An arginine stood out at this site on the DUF6455 domain-containing protein from Boseongicola: a long, positively charged side chain near the exposed valines, isoleucine and leucine of a mostly helical surface. The binder was a 124-residue nanobody, numbered here sequentially along its chain. All structures and outcomes were computed, and none was confirmed by experiment.

Target: MSTTSKTAHHEQLLERMATRNGADLDLARQSGLIDGTEIVEALVACMGCSDAGGCKSRLDRDVPGFPDYCRNVSMIQRVEALTH

Starting nanobody: QVQLVESGGGLVQPGGSLRLSCAASGFTIDYYVMAWFRQAPGKEREGVSWLSGDDGRPTYVDSVKDRFTISRHNANNTVYLQMNMLKPEDTAIYYCAALVEVVDGGGYYIEDYWGQGTQVTVSS

The first variant combined E101→L and D104→I in CDR3 and came out ahead in the prediction, becoming the best design so far. E101 had formed a salt bridge with that arginine, target R29. Leucine gave up the bridge, stayed against R29 and G36, and also reached target I39, suggesting that a nonpolar side chain suited the spot. Position 104 had no lasting contact before or after.

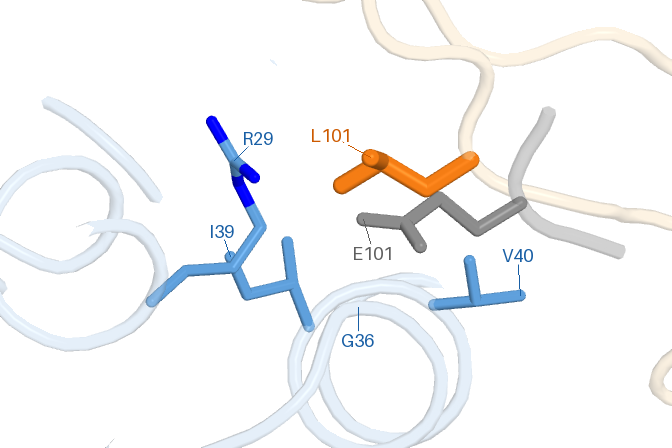
E101→L beside target R29, G36 and I39, with the old side chain gray, the new one orange and target residues blue. Dashes in these pictures mark polar contacts in a single prediction; the text goes by what most predictions agree on, which may be fewer bonds.

D54→R in CDR2, with L101→F and Y108→W in CDR3, was predicted to weaken binding. Arginine removed a negative charge near target D35 but found no partner. F101 touched the same residues as leucine, while W108 stayed against target D26 and added a backbone hydrogen bond to M1. These contacts did not explain the decline.

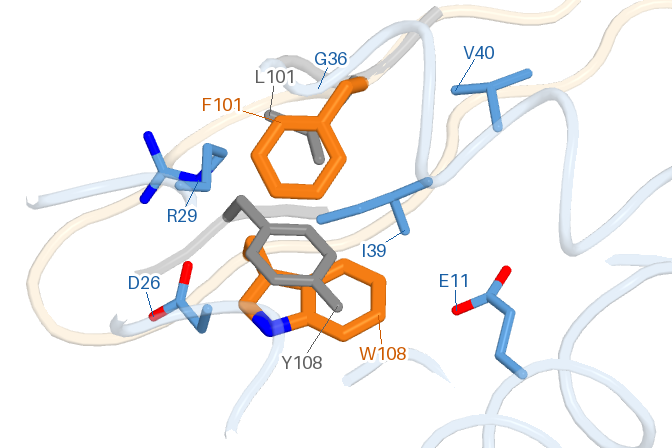
L101→F and Y108→W near target D26, R29, G36 and I39.

With V33→H in CDR1, S52→Q in CDR2 and L101→D, the design fell far behind in the prediction. Aspartate restored the salt bridge to target R29 but lost I39. H33 and Q52 both traded target E41 for T37, costing the serine's hydrogen bond. Either loss could have mattered.

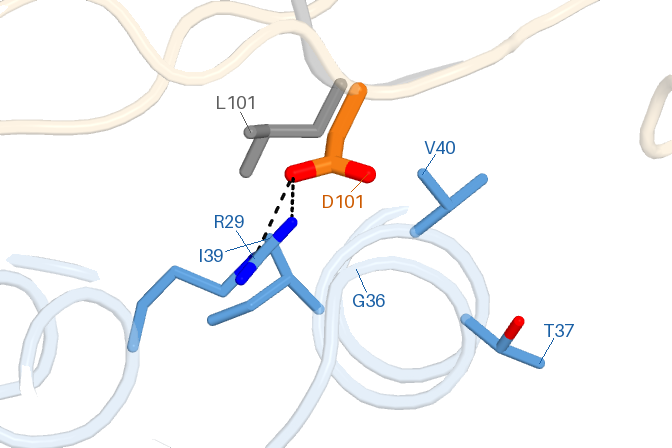
L101→D near target R29, G36 and I39.

G53→I in CDR2, together with L101→W and V103→D in CDR3, came out behind in the prediction. I53 rested against target T37, W101 extended to V40, and D103 formed a salt bridge with R29. Elsewhere, binder F37, I110 and W114 lost contact with target V44, E11 and K6 respectively, so the added bulk may have shifted the fit.

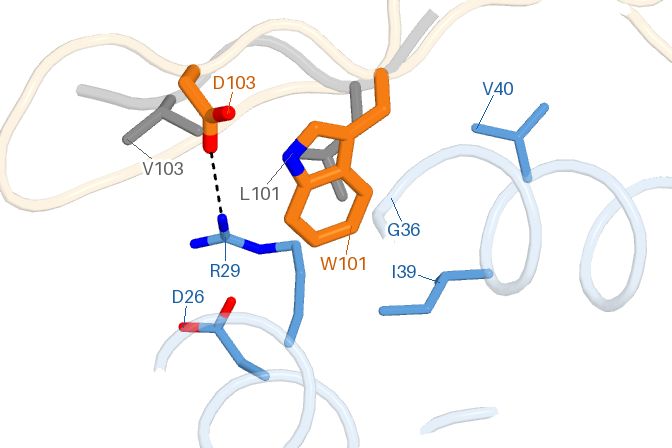
L101→W and V103→D around target R29, I39 and V40.

Predicted binding weakened with V33→Y, R57→T in CDR2 and D112→E in CDR3. E112 gained hydrogen bonds to target S5, T7 and the K6 backbone, and Y33 gained one to the T37 backbone. T57 lost the arginine's faint contact with target E41. Binder S52 also lost its bond to E41, and F37 and L99 left target V44, perhaps displaced by the tyrosine.

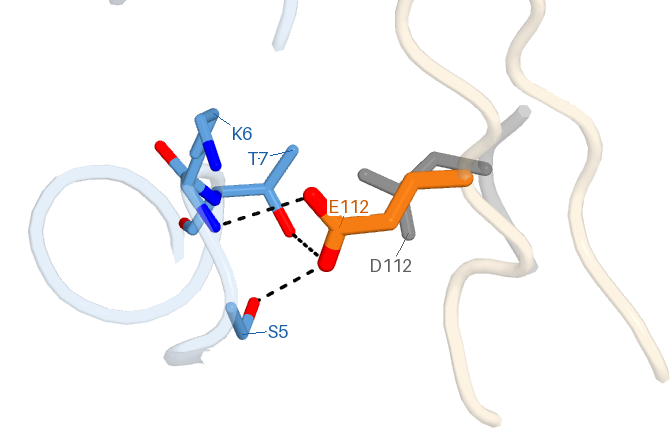
D112→E beside target S5, K6 and T7.

The CDR3 pair G107→N and Y108→I also came out behind in the prediction. Glycine had grazed target D26 and R29, whereas asparagine held no contact, and I108 touched D26 as tyrosine had. The loop may have needed the glycine's flexibility or the aromatic ring.

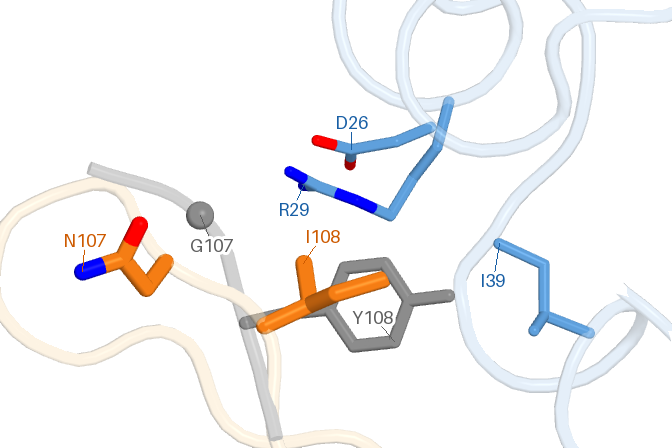
G107→N and Y108→I near target D26, R29 and I39.

V33→L with D54→S left predicted binding about the same. Leucine kept target V40 and E41 and added V44, while serine removed the like charge near D35 and touched T37. The swaps were tolerated but not kept.

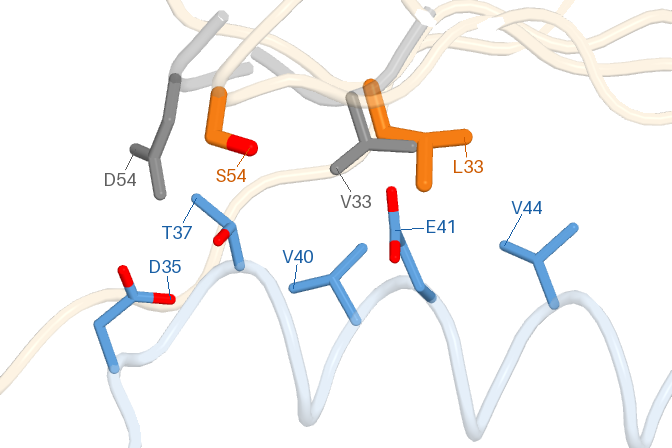
V33→L and D54→S near target D35, T37, V40, E41 and V44.

A variant carrying W50→L in CDR2 and V103→Q was predicted to weaken binding. Tryptophan had covered target V44 and A45; leucine touched E41 and V44 but lost A45. Q103 gained a hydrogen bond to target R29, which possibly could not make up for the missing ring.

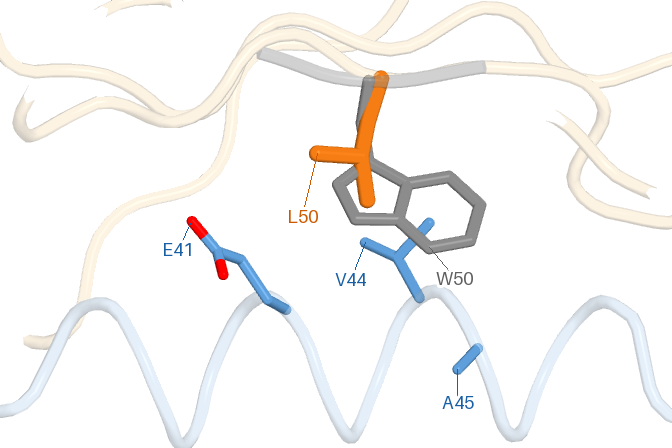
W50→L against target E41, V44 and A45.

D54→G with D112→E was predicted to strengthen binding, and both swaps entered the best design so far. Glycine made no lasting contact but removed the charge near target D35. D112 had only rested against target T7, whereas glutamate, one carbon longer, again hydrogen-bonded to S5, T7 and the K6 backbone. This suggested that its companion swaps had caused the earlier setback.

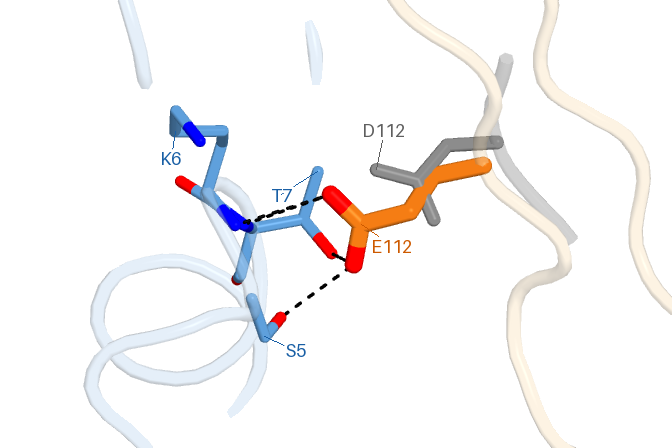
D112→E with target S5, K6 and T7.

The prediction hardly moved for G53→A with G106→D in CDR3. Alanine, like glycine, only brushed target T37. D106 gained a backbone hydrogen bond to target Q30 with no evident benefit, and neither swap was retained.

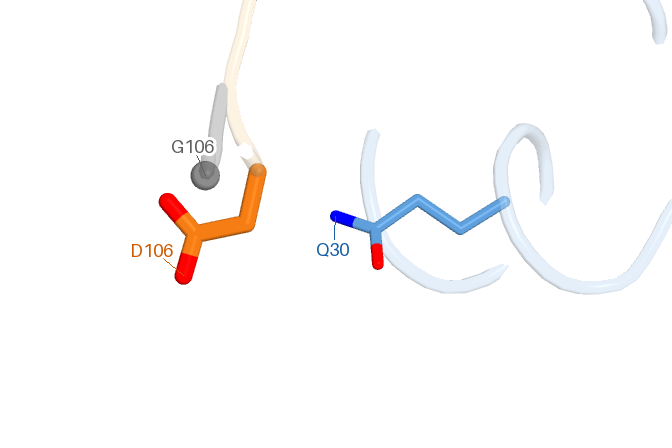
G106→D beside target Q30.

In CDR3, L101→D, E111→I and E112→D together put the design far behind in the prediction. D101 again exchanged target I39 for the R29 salt bridge, and binder Y108 lost D26 and I39. D112 bonded to target T3, T4 and T7 but gave up S5 and K6. Position 111 stayed out of contact. Both variants with D101 had now fared badly, suggesting that the bridge was a poor substitute for nonpolar contact.

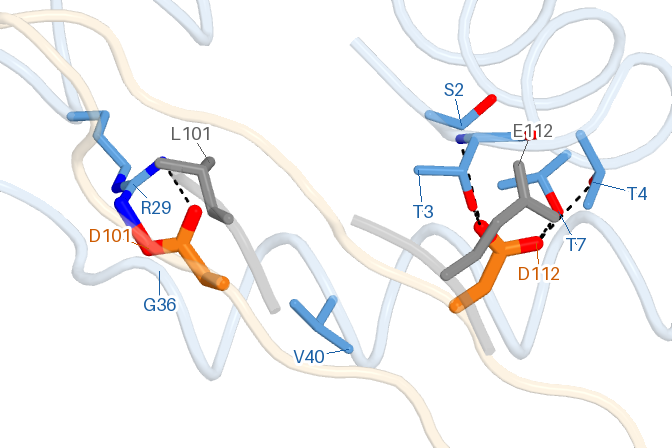
L101→D and E112→D near target T3, T4, T7, R29 and G36.

V33→I with S52→Y made little difference to predicted binding and was set aside. Isoleucine touched target E41 as well as V40, while tyrosine traded the E41 hydrogen bond for contact with T37. That bond therefore appeared replaceable.

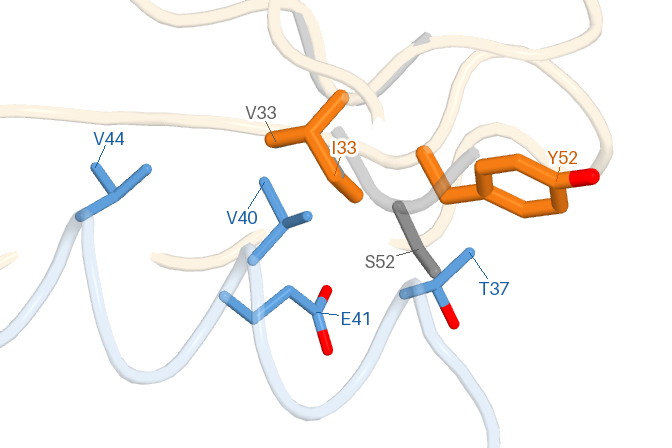
V33→I and S52→Y near target T37, V40 and E41.

The variant with D30→S in CDR1, G53→A and L99→P in CDR3 came out ahead in the prediction and became the best design so far. L99 had only skimmed target T7, V40 and V44, whereas proline settled against V40 and may have stiffened the loop. A53 now rested on target T37, and position 30 remained out of contact. Binder W50 and V61 also gained target R71 and G48 respectively, though W114 lost M47. No single swap could be credited.

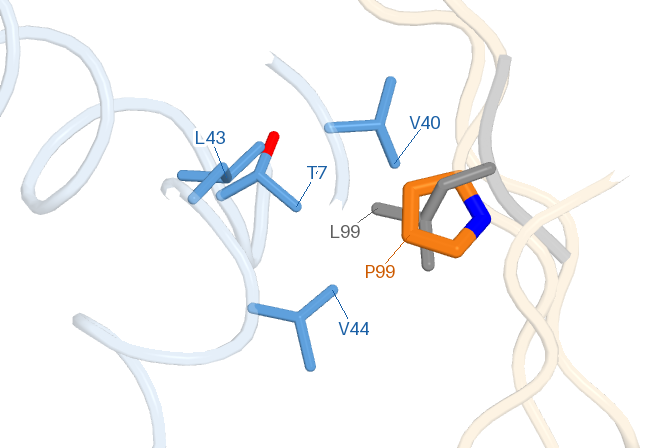
L99→P near target T7, V40, L43 and V44.

S30→D, G106→D and E112→D were together predicted to weaken binding. D30 touched nothing, and D106 again made its backbone bond to target Q30. Shortening residue 112 removed its hydrogen bonds to target S5, K6 and T7, the likeliest cause.

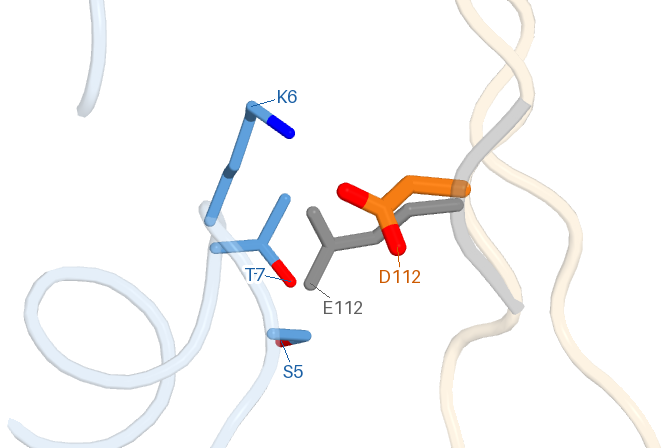
E112→D beside target S5, K6 and T7.

G106→S with E112→D likewise came out behind in the prediction. S106 made a backbone bond to target Q30, while D112 kept a bond to the K6 backbone but lost those to S5 and T7. This again pointed to the value of glutamate's reach.

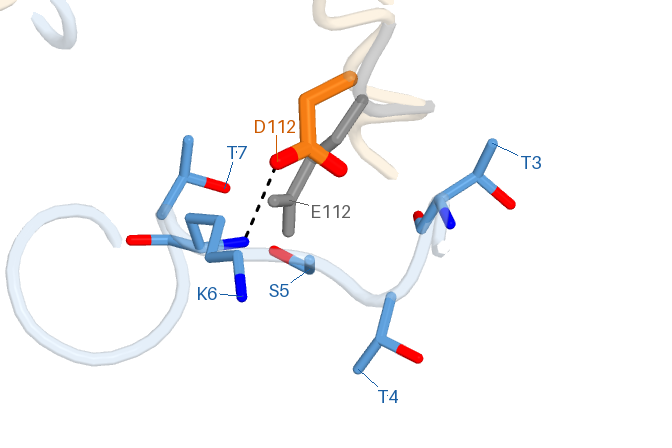
E112→D along target residues T3 to T7.

Predicted binding dropped sharply with S52→E, A53→E and V103→L. E52 replaced a hydrogen bond to target E41 with a like charge beside it, and binder W50 lost E41 and R71. E53 still touched target T37, and L103 lay against R29. Repulsion between CDR2 and E41 was a plausible cause.

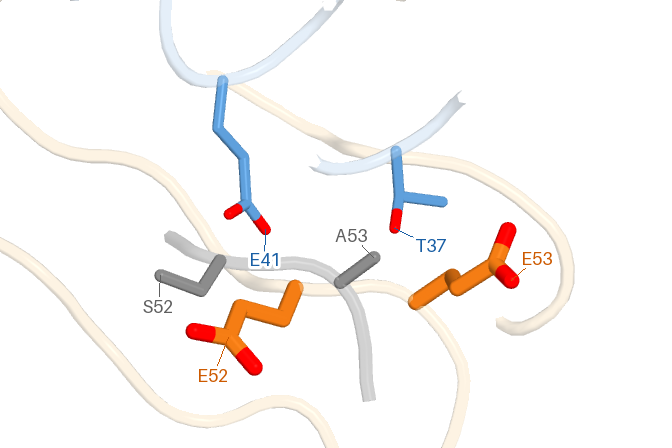
S52→E and A53→E near target T37 and E41.

The best design overall carried D30→S, G53→A, D54→G, L99→P, E101→L, D104→I and D112→E. It came out far ahead of the start in the prediction, with a confidently modelled interface.

Final nanobody: QVQLVESGGGLVQPGGSLRLSCAASGFTISYYVMAWFRQAPGKEREGVSWLSAGDGRPTYVDSVKDRFTISRHNANNTVYLQMNMLKPEDTAIYYCAAPVLVVIGGGYYIEEYWGQGTQVTVSS

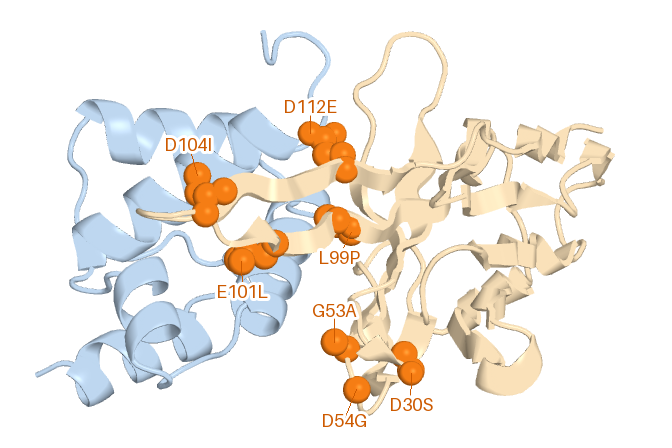
The final complex, with the target pale blue, the binder pale orange and side chains that differ from the start as orange spheres.

Although the swaps were never tested singly, the predictions favored nonpolar cover for the target's helices: leucine at binder position 101 against R29, G36 and I39, proline at 99 against V40, and tryptophan at 50 over V44 and A45. Binder Y108 and I110 extended that cover to target I39 and L43, and valine, leucine or isoleucine served at 33. At the polar edge, they favored glutamate at 112, long enough to bond with target S5, K6 and T7, and small, neutral residues at 52 to 54 near target D35, T37 and E41, though tyrosine was tolerated at 52. They disfavored variants with aspartate or an aromatic ring at 101, aspartate in place of E112, or glutamates facing target E41. No variant that added a salt bridge or hydrogen bond to target R29 came out ahead.